# Recognition of a cation transporter by a nanobody

The target is a cation transporter from Eubacteriales, and the sequence used here may represent just one of its domains.

Target sequence: MKKMVMGVDGMRCGMCETHVNDAVRKVNGVVRVKSSAARNVTEVVAEDGADEKEIVKAISELGYRVMAYKSEPYERKKLFGIFGGR

Starting nanobody (VHH): QVQLVESGGGMVQPGGSLRLSCAASGFTFEHYSMSWVRRAPGKGPEWVSTIYPFGHYTSYAESVEGRFTISRDNAKNTLYLQMNSLKPEDTALYYCAKNASLLGRHEFDYWGQGTQVTVSS

Folding the sequences together gives this model.
């Protein structure tokens, strides 16, 4: 899986957060999305094959602006596997 | 290392056109908003235009709206500014600029050396 952290301009309230989250959830491969209007940030967890351009497009079509983003590998933390090699 | 190299400037008569280019390297170009900023003789920097990732949004200073068109080719890591109906007041050194952060607007951390545009009869 991968995680995108996006700077999103134009979210003014909690309703804006909901609209962004709903639009992003419709994109194939999106697992989880969380938006914060106060921080101007949307975070997305998606399958590795999910189309980042389509995620950005879904937000842009609502009239918000994705200013920049980072994309990086993401895995759920494994309690037994992370430091198990001691 | 981030590198931005502007080109395409020159001398034109009023009413003429120029197309500026900016070659970008050293960062993931398509993930960032890119801007043009200009500096007229004896003046401070003036924001001209911004294009957002994938070209989904563009914005312009009021003084250039309708005359200038910003575009990008993410496959070539190149930013463009098409300037039409040029006026003497458009005379300036034009800079390509990279936005500094995910959250800031019009905050730039890198820019090139600039390309000179001179509009005179």
């Amino acid at each position: 899986m991968k995680k995108m952290v996006m700077g999103v301009d134009g979210m003014r309230c909690g309703m804006c957060e909901t609209h962004v989250n709903d639009a992003v959830r419709k994109v194939n491969g999106v697992v989880r999305v969380k938006s914060s209007a106060a921080r101007n940030v949307t975070e997305v967890v998606a399958e590795d094959g999910a189309d980042e351009k389509e995620i950005v497009k879904a937000i842009s079509e609502l009239g918000y602006r994705v200013m920049a983003y980072k994309s990086e590998p993401y895995e759920r933390k494994k309690l037994f596997g992370i430091f198990g090699g001691r | 290392q981030v590198q931005l190299v502007e080109s395409g400037g020159g001398m034109v008569q009023p009413g003429g056109s120029l197309r500026l280019s900016c070659a970008a390297s050293g960062f993931t170009f398509e993930h960032y908003s890119m801007s043009w900023v200009r500096r007229a003789p004896g003046k401070g920097p003036e924001w001209v235009s911004t294009i957002y990732p994938f070209g989904h949004y563009t914005s312009y200073a009021e003084s250039v709206e309708g005359r200038f068109t910003i575009s990008r080719d993410n496959a070539k890591n190149t930013l463009y500014l098409q300037m039409n109906s040029l006026k003497p007041e458009d005379t300036a050194l034009y800079y390509c600029a990279k936005n500094a952060s995910l959250l800031g607007r019009h905050e730039f951390d890198y820019w090139g050396q600039g390309t000179q545009v001179t509009v005179s009869s």

Residues are numbered sequentially along each chain, without an antibody numbering scheme. The site centers on the target strand running from Arg65 to Lys70. Beside it lie other strand residues, including Val5, Asp9, Asn40 and Val41, and a helix bearing Lys53, Val56, Lys57 and Ser60.

In the starting nanobody, the first running best, CDR1 hydrogen-bonds to the backbone of the central strand. CDR2 reaches toward the helix, and CDR3 toward the neighboring strands. All structures here, and all judgments of whether an edit strengthens, weakens or preserves binding, come from computation rather than measurement.

## 1. Pro53Phe, Tyr57Thr and Arg105Glu

Binder Pro53 rests on target Met67, Tyr57 on target Arg65, and Arg105 on target Asp9 and Met67. With all three replaced, the design is predicted to bind worse. No reliable bound structure emerges, although repulsion between the new glutamate and Asp9 is a plausible contributor.

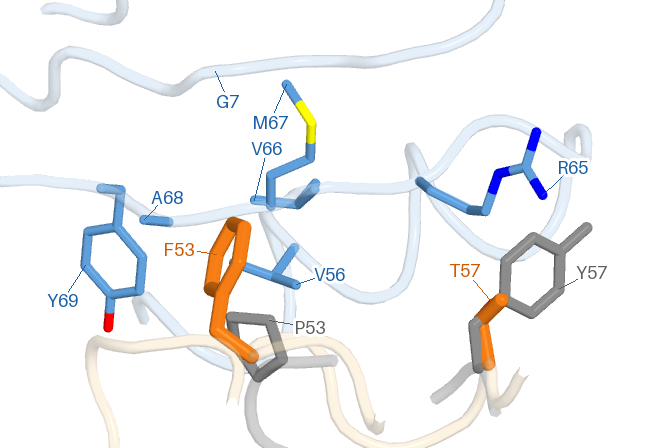
Pro53Phe and Tyr57Thr are overlaid on the earlier pose near target Arg65 and Met67, with old side chains gray, new ones orange and target residues blue. These views use one predicted model apiece and draw its polar contacts as dashes; the description keeps to bonds found in a majority of the models.

## 2. Ser33Tyr

Binder Ser33 pairs its backbone with that of target Met67, to which its hydroxyl also hydrogen-bonds. Tyrosine here is predicted to be deleterious. The nanobody's placement becomes uncertain, perhaps because a large ring cannot fit where the backbones approach so closely.

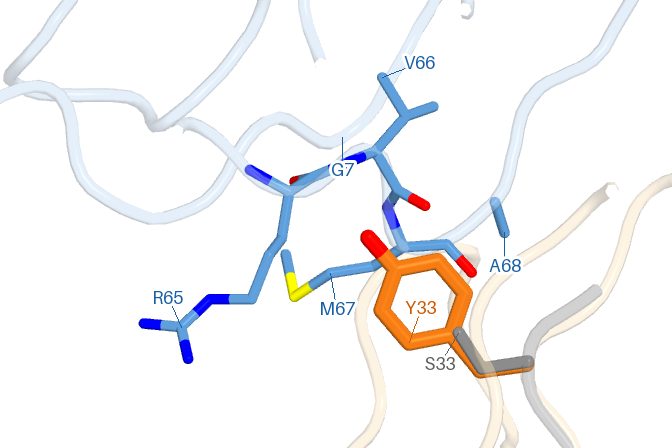
Ser33Tyr is overlaid on the earlier pose beside target Val66, Met67 and Ala68.

## 3. His31Asp, Tyr32Leu and Arg105His

Binder His31 lies against target Tyr69 and hydrogen-bonds to it, Tyr32 covers target Ala68, and Arg105 meets target Asp9 and Met67. The edited nanobody is expected to be a weaker binder. Its contacts cannot be established, and no single edit can be blamed.

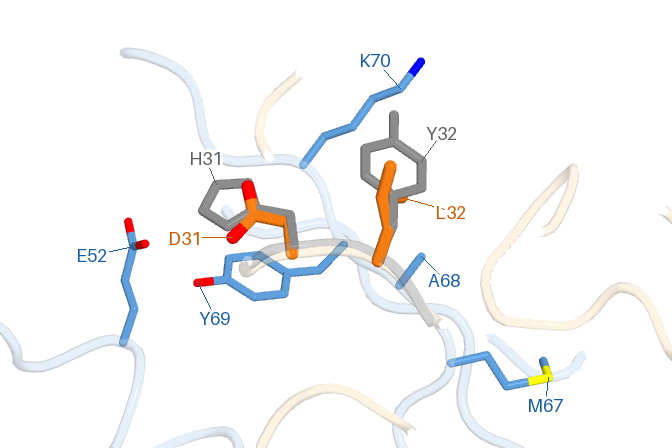
His31Asp and Tyr32Leu appear on the earlier pose near target Ala68 and Tyr69.

## 4. Arg105Asp

This edit reverses the charge of the binder side chain lying against target Asp9 and Met67. It is predicted to destabilize the complex. No dependable geometry results, but aspartate would probably repel Asp9, and it lacks the long chain with which arginine reaches Met67.

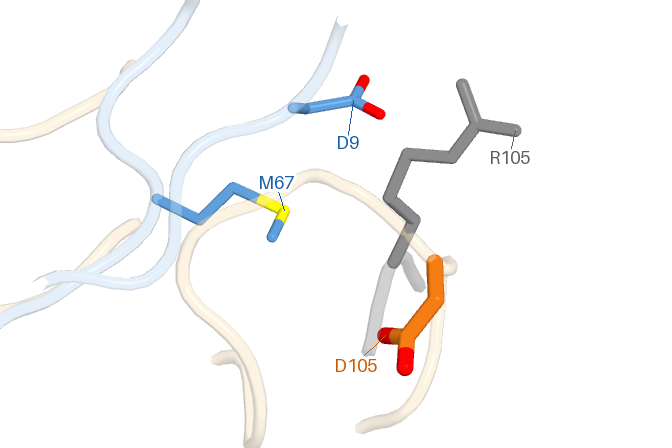
Arg105Asp is superimposed on the earlier pose beside target Asp9 and Met67.

## 5. Phe54Gly

Binder Phe54 sits between the target's helix and strand, touching Lys53, Val56 and Tyr69. The glycine design is predicted to bind worse. Its binding mode is unresolved, but removing the ring presumably uncovers a nonpolar patch and may loosen CDR2.

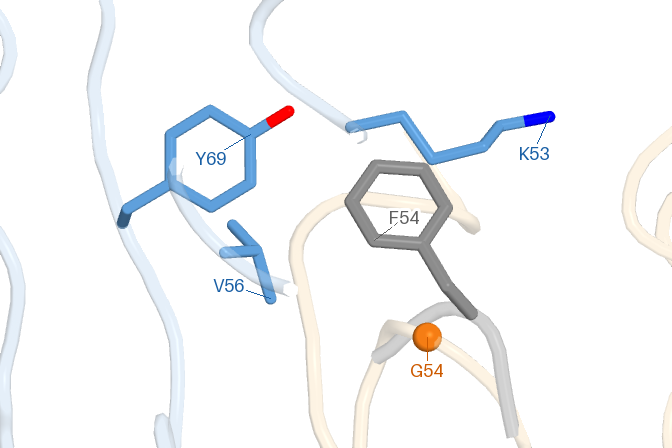
Phe54Gly is shown on the earlier pose among target Lys53, Val56 and Tyr69.

## 6. Tyr32Val, Pro53Gln and Arg105Lys

Binder Tyr32 contacts target Ala68, while Pro53 and Arg105 share target Met67, the arginine also reaching Asp9. Together, the edits are predicted to be deleterious. There is no trustworthy structure to explain why, but keeping a positive charge at position 105 is not enough for this combination.

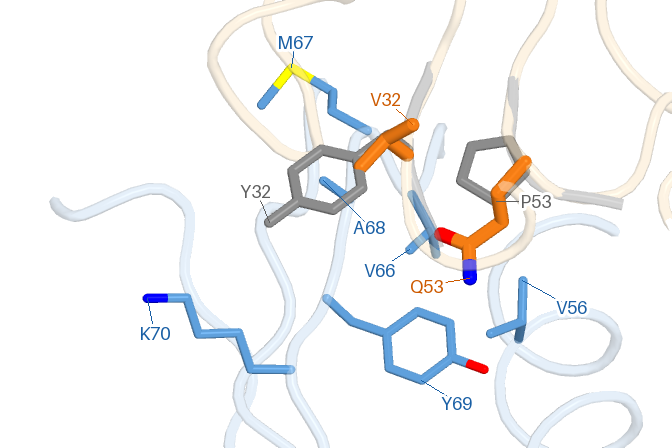
Pro53Gln and Tyr32Val are overlaid on the earlier pose near target Met67 and Ala68.

## 7. Tyr52Arg, Ser101Arg and Arg105His

Binder Tyr52 lies across target Arg65 and Met67, Ser101 grazes target Ala68, and Arg105 adjoins target Asp9 and Met67. Weaker binding is predicted. The new contacts are unknown, though the added arginines could be repelled by target Arg65 and Lys70.

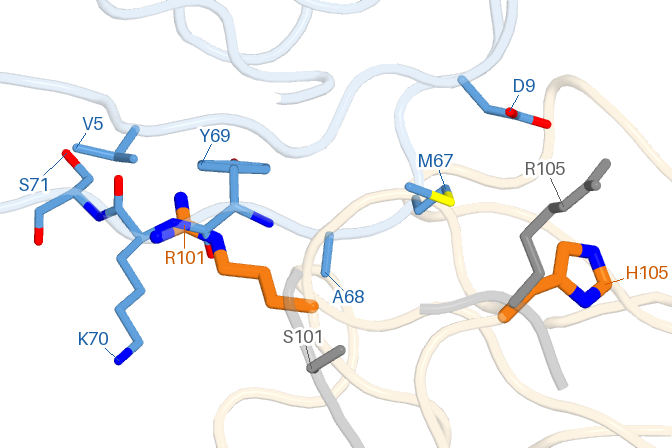
Arg105His and Ser101Arg appear on the earlier pose near target Asp9, Met67 and Lys70.

## 8. Phe54Trp, Leu102Ile and Leu103Ile

Binder Phe54 touches target Lys53, Val56 and Tyr69. Leu102 meets target Ala68 and Tyr69, and Leu103 meets target Asn40. These edits are predicted to destabilize the complex, and leave its arrangement unclear. All preserve hydrophobic character, which suggests that shape matters at one or more of these positions.

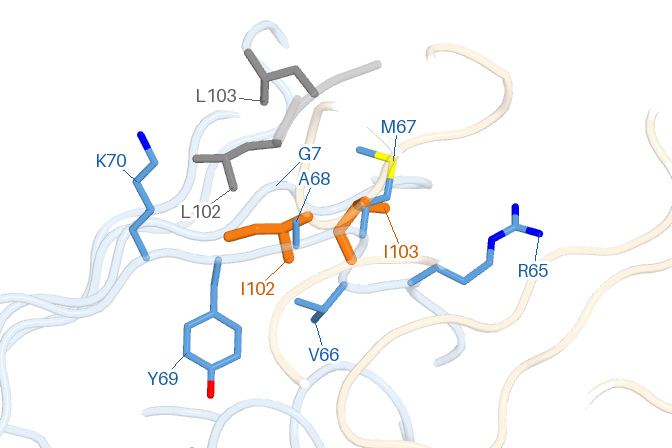
Leu103Ile and Leu102Ile are set on the earlier pose beside target Met67, Ala68 and Tyr69.

## 9. Ser33Val, His56Asp and Leu102Tyr

Binder Ser33 hydrogen-bonds to target Met67, His56 leans on target Val56, Lys57 and Ser60, and Leu102 contacts target Ala68 and Tyr69. This design is expected to be a weaker binder. It cannot be placed with confidence, and loss of the serine hydroxyl is only one possible cause.

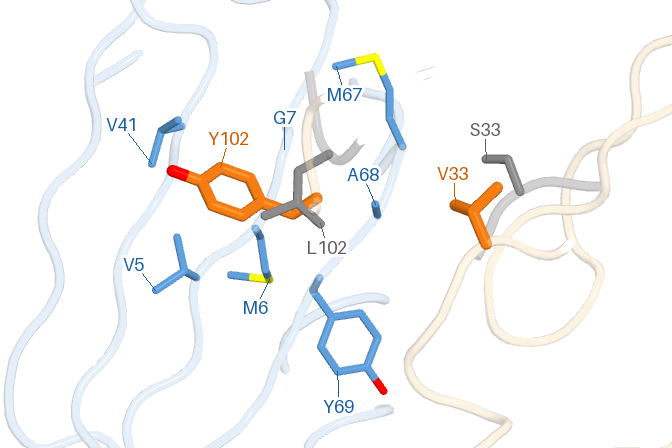
Leu102Tyr and Ser33Val are shown with target Val41, Met67 and Ala68.

## 10. His31Tyr, His56Trp and Arg105Val

The edited binder residues span the site: His31 at target Tyr69, His56 on the helix, and Arg105 at target Asp9 and Met67. The design is predicted to bind worse. No clear interface is obtained, but valine cannot complement the charge of Asp9, and the larger rings may fit poorly.

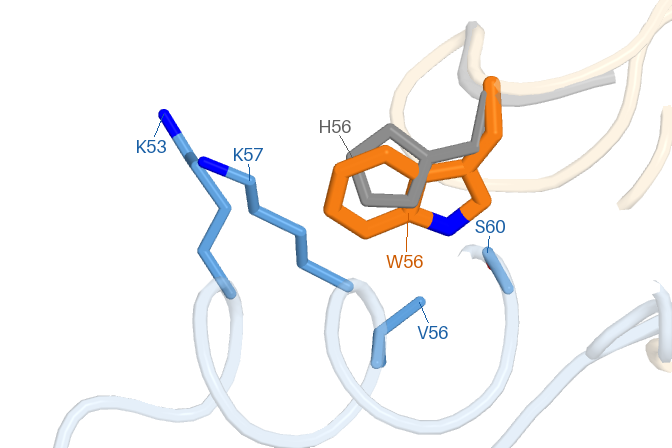
His56Trp is overlaid on the earlier pose against target Val56, Lys57 and Ser60.

## 11. His56Asp, Ser101Leu and Leu103Gly

Binder His56 rests on the target helix, Ser101 only brushes target Ala68, and Leu103 touches target Asn40. The design is predicted to bind far better, and becomes the running best with all three edits carried forward.

Leu101 now lies against target Ala68, Tyr69 and Lys70, and binder Leu102 gains contact with target Val41. Neither Asp56 nor Gly103 holds a steady contact. Added nonpolar burial by Leu101 is a likely reason, although glycine may let CDR3 settle differently and aspartate may suit the lysine-bearing helix from a distance. These contributions cannot be separated.

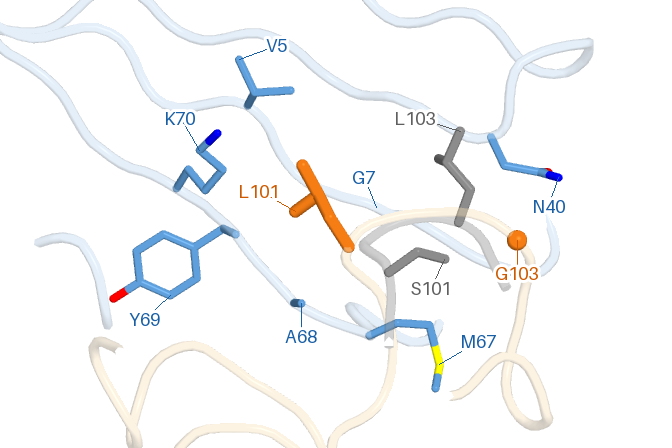
Ser101Leu and Leu103Gly are shown with target Asn40, Ala68, Tyr69 and Lys70.

## 12. Ser33Ile

In the running best, binder Ser33 both hydrogen-bonds to target Met67 and nestles against it. Isoleucine is predicted to be strongly deleterious. No convincing complex is found; the branched side chain lacks a hydroxyl and probably crowds the paired backbones.

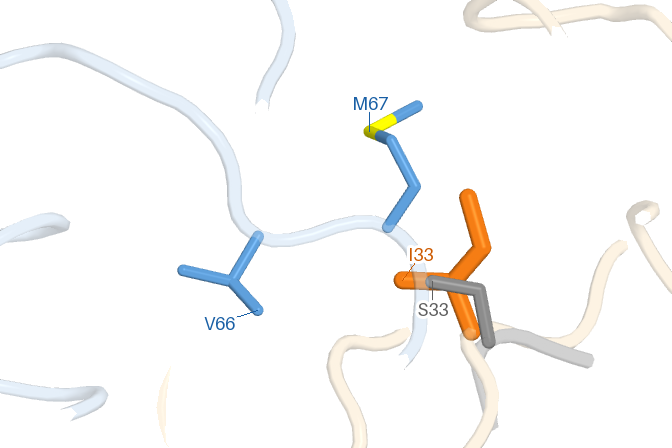
Ser33Ile is shown beside target Val66 and Met67.

## 13. His31Asp, Ser33Ile and Ala100Val

Binder His31 and Ser33 hydrogen-bond to target Tyr69 and Met67, respectively, while Ala100 skims target Ala68. A much weaker binder is expected. The geometry is undetermined, but Ser33Ile could suffice to explain the result, given its effect alone.

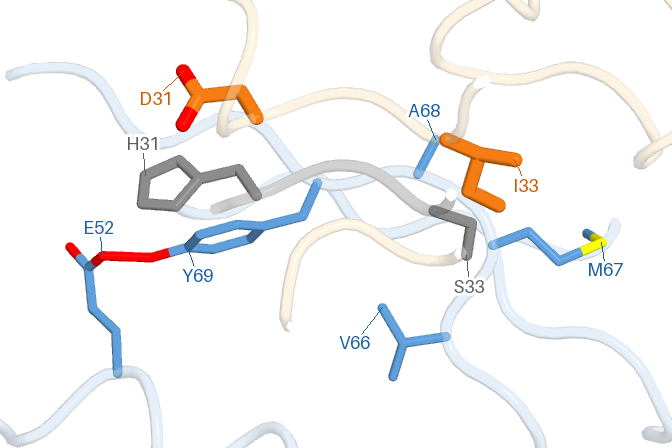
His31Asp and Ser33Ile appear with target Met67, Ala68 and Tyr69.

## 14. Tyr57Ile

Binder Tyr57 contacts target Ser60 and Arg65 in the running best. The edit is predicted to stabilize the complex, and is carried forward into a new running best.

Ile57 keeps the contact with Arg65 but not Ser60, and binder Pro53 eases away from target Met67. These contacts do not explain the gain. Possibly the more compact side chain fits more comfortably along the aliphatic part of Arg65.

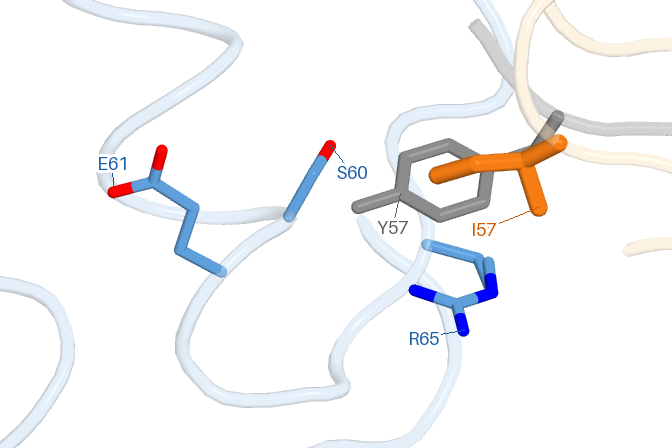
Tyr57Ile is shown near target Ser60, Glu61 and Arg65.

## 15. Phe54Leu, Ile57Tyr and Leu101Ser

Binder Phe54 now touches target Lys53, Val56, Lys57 and Tyr69. Ile57, on target Arg65, and Leu101, on target Ala68 through Lys70, revert to their starting residues. The design is predicted to bind far worse.

Leu54 reaches only Val56, Tyr57 still meets Arg65, and Ser101 makes only glancing contacts. Binder Pro53 gains contact with target Met67 and Tyr69, but binder Arg105 loses the salt bridge it makes with target Asp9 in the running best. Reduced nonpolar burial and the lost ion pair probably add to the cost of undoing Tyr57Ile.

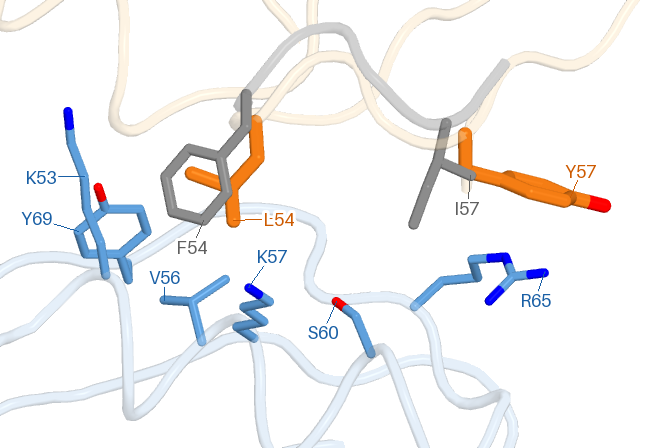
Phe54Leu and Ile57Tyr are shown with target Lys53, Val56, Arg65 and Tyr69.

## 16. Ser33Phe

Binder Ser33 remains hydrogen-bonded to the backbone of target Met67. Phenylalanine is predicted to destabilize the complex greatly. As with tyrosine and isoleucine, no well-defined binding mode remains, consistent with a position that has little room and benefits from a well-placed hydroxyl.

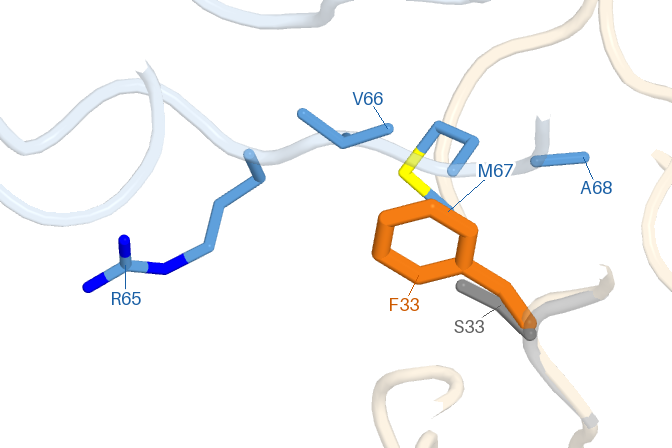
Ser33Phe is superimposed on the earlier pose near target Val66, Met67 and Ala68.

## 17. His31Leu, Pro53Tyr and Gly104Tyr

Binder His31 hydrogen-bonds to target Tyr69. Pro53 lightly touches target Val66, Met67 and Tyr69, and Gly104 grazes target Asp9, Asn40 and Met67. The combination is predicted to be highly deleterious. Its contacts are uncertain, but the tyrosines may lack room, and leucine cannot make histidine's side-chain hydrogen bond.

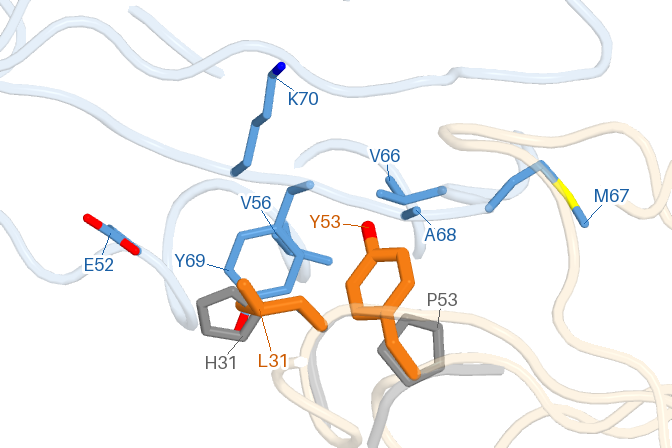
His31Leu and Pro53Tyr appear on the earlier pose near target Val66, Met67 and Tyr69.

## 18. Tyr52Leu, Leu101Ile and Arg105His

Binder Tyr52 covers target Arg65 and Met67, Leu101 spans target Ala68 through Lys70, and Arg105 pairs with target Asp9 while resting on Met67. The edited nanobody is expected to be a weaker binder.

Leu52 keeps the same partners, and Ile101 exchanges target Tyr69 for Val5. His105 scarcely reaches Asp9 or Met67, and binder Ile57 loses its contact with Arg65. The missing salt bridge is a likely cause, though it is not isolated here.

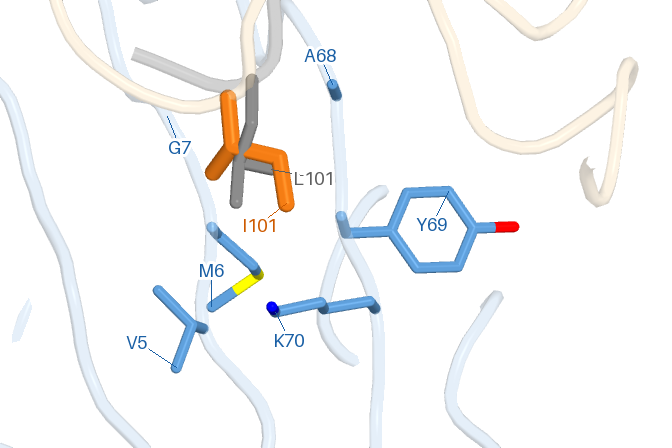
Leu101Ile is shown with target Val5, Ala68, Tyr69 and Lys70.

## What the target asks of a binder

The overall best is design 14, which carries His56Asp, Tyr57Ile, Ser101Leu and Leu103Gly. It is predicted to bind far better than the starting nanobody, and its interface is modelled with confidence.

Final sequence: QVQLVESGGGMVQPGGSLRLSCAASGFTFEHYSMSWVRRAPGKGPEWVSTIYPFGDITSYAESVEGRFTISRDNAKNTLYLQMNSLKPEDTALYYCAKNALLGGRHEFDYWGQGTQVTVSS

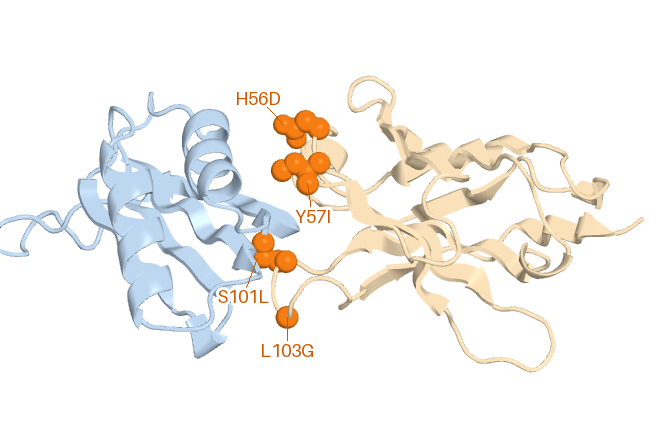
The whole final complex is shown with the target pale blue, the binder pale orange and the side chains that differ from the start as orange spheres.

The predictions favor a binder that pairs with the backbone of the target's central strand. Binder His31 bonds to target Tyr69 and Ser33 to target Met67, with Tyr32 covering target Ala68 between them. Position 33 appears to need serine's small size and hydroxyl, since every larger replacement tried alone is predicted to bind worse.

Around this anchor, they favor nonpolar side chains of suitable shape. Binder Phe54 supplies a ring between helix and strand, and Tyr52 covers target Arg65 and Met67. Isoleucine is preferred to tyrosine at binder position 57, also beside Arg65. In CDR3, Leu101 lies along target Ala68 through Lys70, and Leu102 reaches target Val41. Binder Arg105 adds a long, positive side chain that pairs with target Asp9 and rests on Met67. Steady contacts from binder positions 56 and 103 appear dispensable.

The clearest things the predictions disfavor are bulk at binder position 33, removal of the side chain at 54 and a negative charge at 105. Apart from these and the gain at 57, the preferences rest on combined edits and modelled contacts, and are less certain.